Student: The target is a DUF222 domain-containing protein: MTDATGPEVDERLDAVVRACEAIERYVADAAPSDVVLDAVRMRLVEIGAVVAALPGVLTAAEPEIPWARLAGVGDRLTGRRRGVTSSVLLWTARVDVPRLREAAERLRVTGATHVLPGDPAHPDGEPSDPAG

The starting minibinder is: SNEDIDALLKHLMEEVMEEGVSPKIAKQIGKRAKKMVLEEMKRKGGIPPSLSKFLEIFEKAAKEVIAEN

Backbone model:
């Protein structure tokens, strides 16, 4: 992938963080309503789509996050015969989503120090921690 | 919580029964998986496993129980 870094990646990471923050608000109460759970499903579908578009070199820097499973979550939520029950949905929202948000925030900070595409630009923003 | 663990295991047990696993074997898988999840949480200082890790544990429990029968 050429041009795998830069503003598009930053915008995608921002979208993941905002969707995760919304989910965390939605499930803050002990027993979310069915309408709230539908909102959680919607946010997870959005997360799956965004995660699927993230460069593998970026997500490899956070190997504890199950990126492939998250990328496929939309297929399980929208058209699968087995569907996603509320138990799976709540576990994902309460356990996985906060960890995903924190990982996306870490990647966003590291990505902000990357040199943008463009050979004339001086390469002074090399990250110290992220995997290439 | 334990309630969240039990609910997720119940769902996964129902899935394997739909794939042809007997209710007796599905129950054994659920018991084995619960023990393994709780051991994993204890090893990690009480931190619950990700959904992906939970499913991995359940699949491992299923393979072990089925191999024993």

Where do they meet?

Tutor: Every structure and outcome here is computed rather than measured. The target site includes helical residues R69, S87, V88, W91, R94, V95, D96 and R99, and loop residues such as P66. Target W91 touches the binder's D4, I5 and L8 in helix 1, P48 and P49 in a loop, and L51 and F54 in helix 3. Each variant carries binder substitutions and is compared with the incumbent, the best design so far.

Student: Does I5->M leave the target bound more firmly than the starting design does?

Tutor: Yes, more firmly in the prediction, and it becomes the incumbent. Both side chains rest against target W91. Flexible, unbranched methionine may fit the ring better, though the contacts alone don't explain the gain.

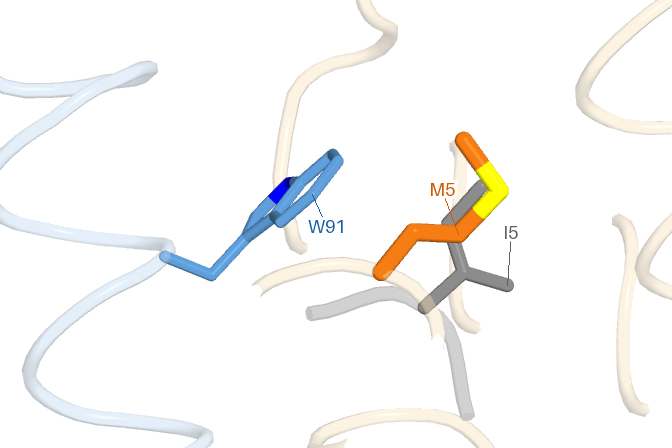
I5->M beside target W91, with the old side chain gray, the new one orange and target residues blue. Only one of the repeated predictions is pictured each time, with dashes for its possible hydrogen bonds; the text follows the consensus of the predictions, so the two can differ.

Student: Could M17->K give the binder a tighter hold?

Tutor: No, the modelled hold stays similar, so M17 remains. Neither residue at this helix 1 position makes lasting contact with the target. Binder H11 picks up a contact with target V88, without evident benefit.

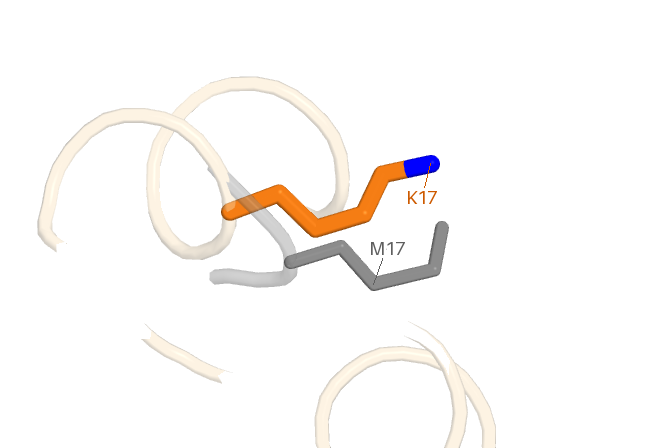
M17->K, with no target residue near enough to draw.

Student: What is the expected outcome of P48->D + P49->G?

Tutor: Probably greatly diminished binding. Both binder prolines lie against target W91, and P48 also touches target V95. Their backbones hydrogen-bond to the target, P48 to R99 and P49 to W91. The variant has no reliable placement. Losing two rigid residues may loosen the loop, but their effects can't be separated here.

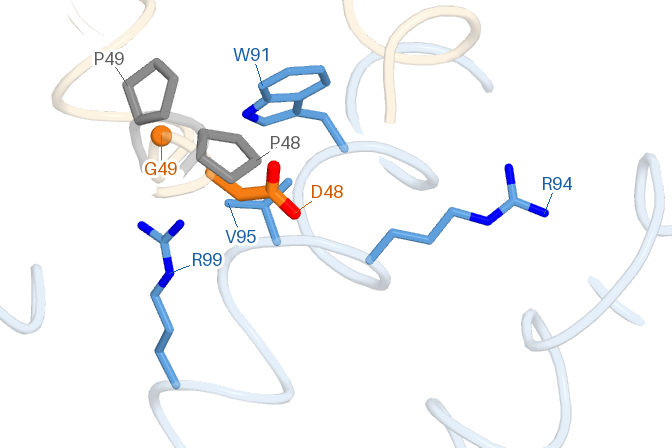
P48->D + P49->G laid onto the incumbent's pose, with target W91, R94, V95 and R99.

Student: Briefly, what is the expected effect of P49->A?

Tutor: It is expected to diminish binding sharply. Alanine keeps the backbone hydrogen bond to target W91 but loses the packing, which suggests that the proline ring itself matters.

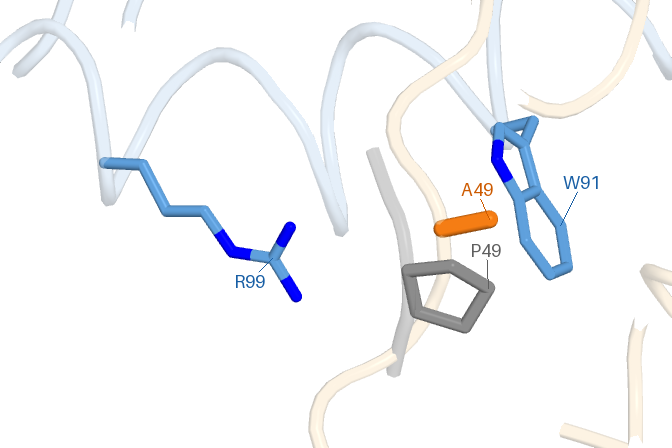
P49->A with target W91 and R99.

Student: What does L8->Y + S50->D do to binding?

Tutor: It weakens predicted binding severely. In the incumbent, L8 nestles against target V88 and W91, while loop residue S50 only grazes target W91, V95, D96 and R99. The variant's position is uncertain, so crowding by tyrosine and repulsion between aspartate and target D96 are only possibilities.

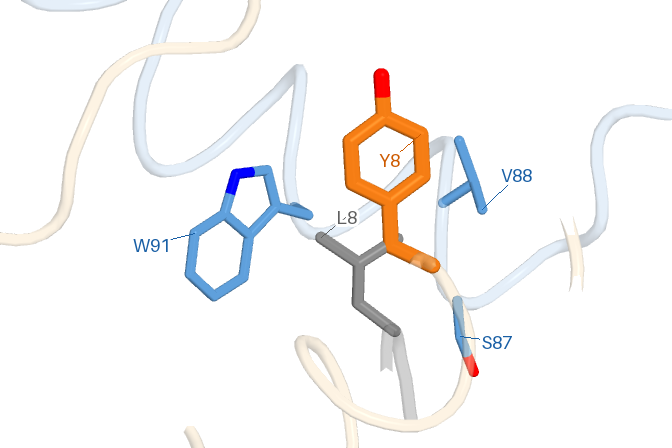
L8->Y with target S87, V88 and W91.

Student: Does the F54->E variant enhance binding?

Tutor: No, it greatly reduces computed binding, and no trustworthy pose emerges. Binder F54 sits against target W91, and a charged carboxylate is probably a poor replacement for that aromatic surface.

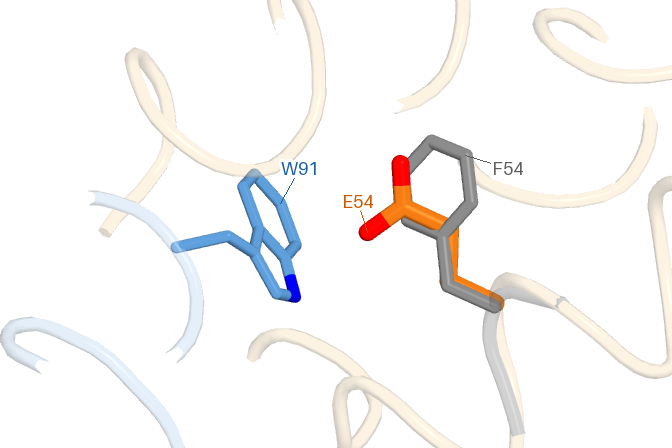
F54->E laid onto the incumbent's pose, beside target W91.

Student: I'm curious whether L8->F leaves the target bound more firmly.

Tutor: No, far less firmly, as modelled. Phenylalanine touches target V88 and W91 just as leucine does, so the contacts don't account for the drop. Perhaps the larger, flat ring fits this space poorly.

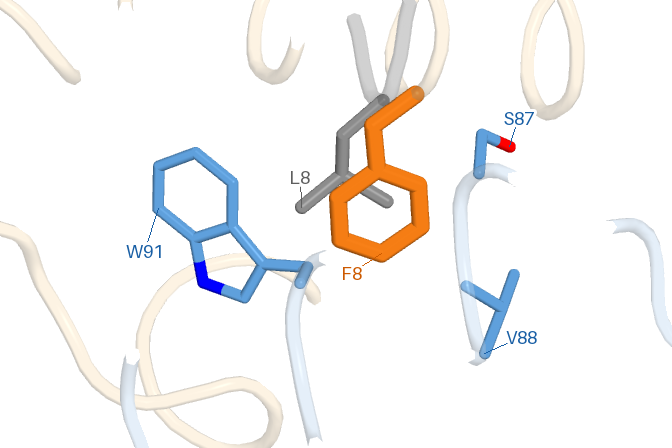
L8->F with target S87, V88 and W91.

Student: Could D4->R tighten the hold?

Tutor: No, the predicted hold is much looser. The incumbent's D4 touches target W91 and forms a salt bridge with target R94. Arginine contacts both, but puts a positive charge beside R94, probably turning attraction into repulsion.

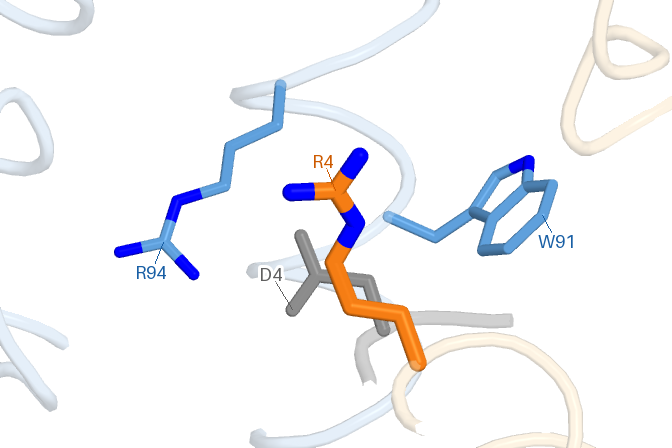
D4->R with target W91 and R94.

Student: What outcome is expected for L8->T + P49->W?

Tutor: Probably much poorer binding. The incumbent's L8 meets target V88 and W91, and its P49 also engages W91, but the variant can't be placed reliably. Threonine may be too small and polar, and tryptophan too bulky for the loop. Either or both could be responsible.

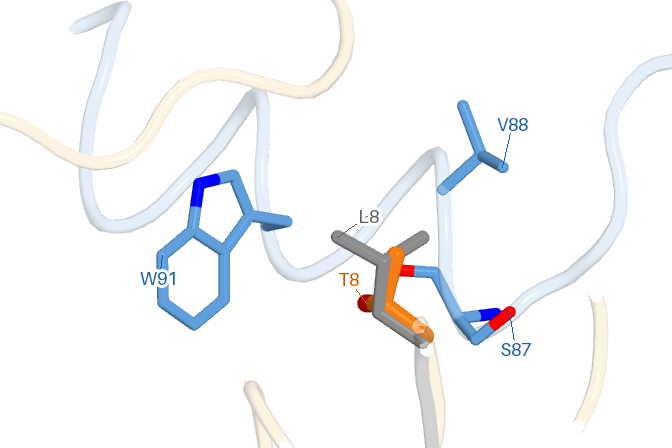
L8->T laid onto the incumbent's pose, with target S87, V88 and W91.

Student: In short, what should I expect from D4->T + L8->A?

Tutor: The pair is expected to diminish binding greatly, and the binding mode is unresolved. Threonine lacks the charge for a salt bridge to target R94, and alanine has less reach toward target V88 and W91. Both losses plausibly contribute.

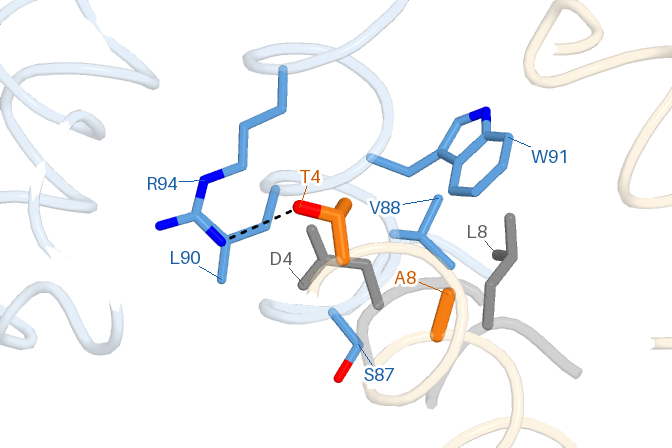
D4->T + L8->A with target S87, V88, L90, W91 and R94.

Student: What does P49->L + F54->A do?

Tutor: It weakens modelled binding drastically, leaving no dependable pose. Two binder rings that lie against target W91 disappear together. The replacements are nonpolar, but presumably lack the shape to cover it.

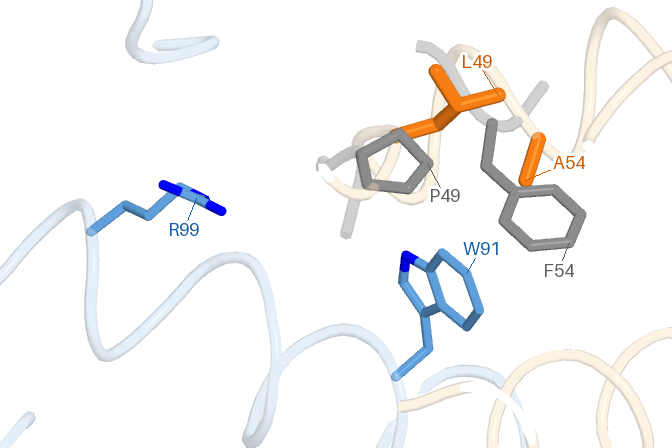
P49->L + F54->A with target W91 and R99.

Student: Does the I47->K + A62->K variant enhance binding?

Tutor: Yes, it enhances predicted binding and becomes the incumbent, retaining M5. In the binder's loop, I47 only brushes target R99, whereas K47 packs against it despite their like charges. Position 62, in helix 3, has no stable target contact before or after. Lysine's long hydrocarbon stem may add useful packing at 47, but neither substitution appears alone, so neither earns the credit.

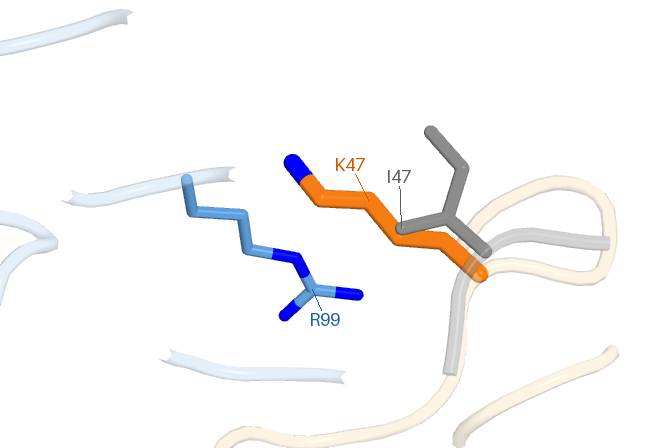
I47->K beside target R99.

Student: Does L51->Q leave the target bound more firmly than this incumbent does?

Tutor: No, less firmly in the prediction. Glutamine keeps leucine's contacts with target V88 and W91 and its backbone hydrogen bond to target D96. No lost contact explains the decline, but a polar amide may be costly among those nonpolar side chains.

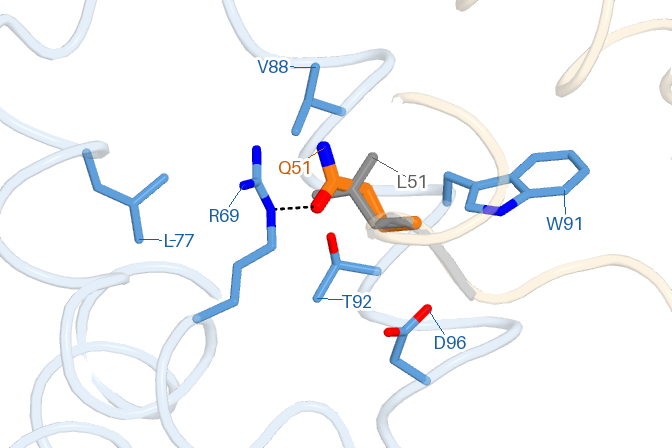
L51->Q with target R69, L77, V88, W91, T92 and D96.

Student: Could L51->D + S52->W give a tighter hold?

Tutor: No, the computed hold is far looser. In the incumbent's helix 3, S52 lies against target P66 and R69, next to binder L51. Aspartate could bring negative charge near target D96, and tryptophan could overfill serine's space, but without a credible pose these are conjectures.

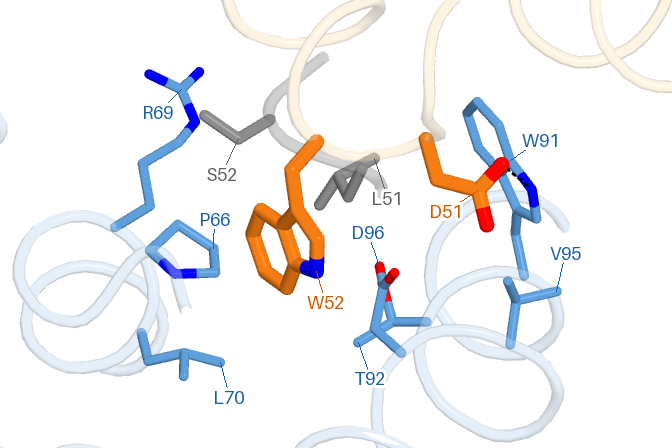
L51->D + S52->W with target residues including P66, R69, W91 and D96.

Student: What is the expected outcome of D4->R on the current incumbent?

Tutor: Probably greatly diminished binding again. Arginine still touches target W91 and R94, but the salt bridge gives way to neighboring positive charges. The added lysines apparently don't compensate.

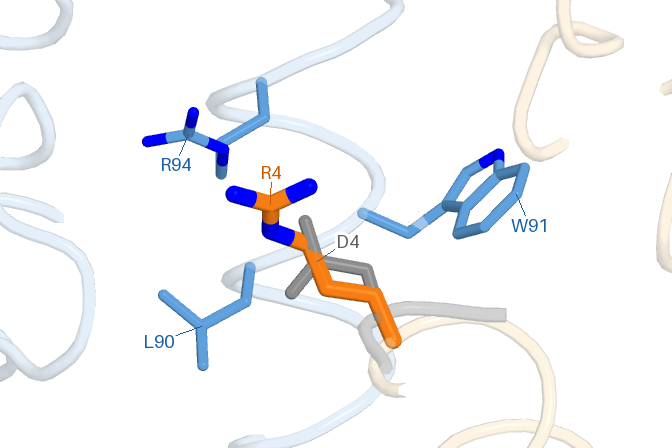
D4->R with target L90, W91 and R94.

Student: And the short answer for P49->A on this incumbent?

Tutor: It is expected to diminish binding, though less sharply than before. Once more, the backbone hydrogen bond to target W91 survives while the packing goes. These contacts don't explain why the penalty is smaller.

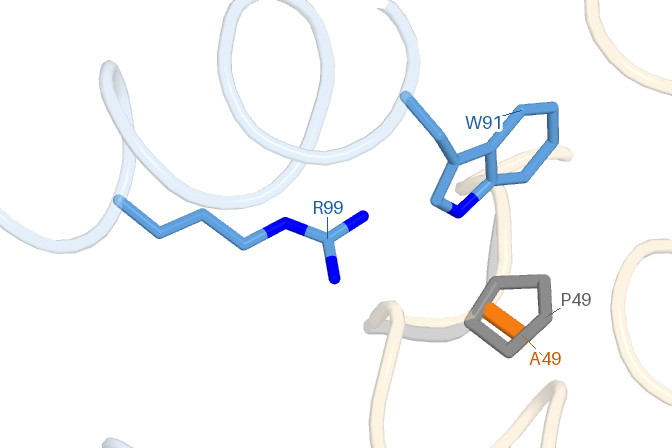
P49->A beside target W91 and R99.

Student: Which design comes out best overall?

Tutor: The one carrying I5->M + I47->K + A62->K, which is predicted to bind far better than the start: SNEDMDALLKHLMEEVMEEGVSPKIAKQIGKRAKKMVLEEMKRKGGKPPSLSKFLEIFEKAKKEVIAEN

Its interface is confidently modelled. Beyond the cluster around target W91, binder H11 touches target V84, and binder E18 forms a salt bridge with target R81.

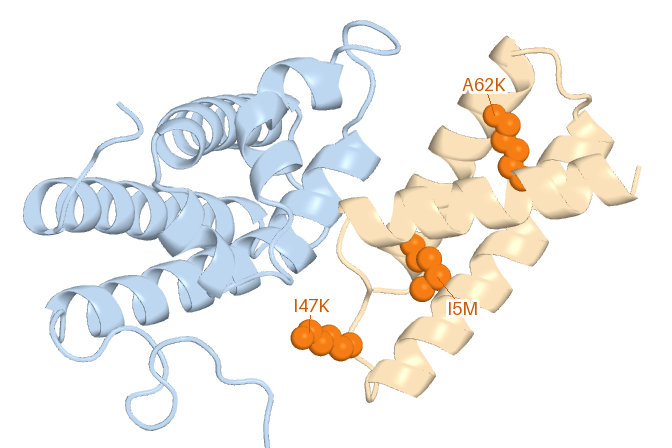
The whole final complex, with the target pale blue, the binder pale orange and side chains that differ from the start as orange spheres.

Student: So what does this target want from a binder?

Tutor: The predictions favor a closely fitted, mostly nonpolar enclosure for target W91. On the binder, that means methionine at 5, leucines at 8 and 51, phenylalanine at 54 and prolines at 48 and 49, although P48 is never changed alone. They also favor aspartate at 4, facing target R94. Lysines at 47 and 62 help as a pair.

They disfavor arginine at 4, an aromatic ring at 8, losing the proline at 49, and polar or charged replacements at 51 and 54. Keeping a contact is not enough, since side chains that touch the same target residues can differ greatly in predicted binding.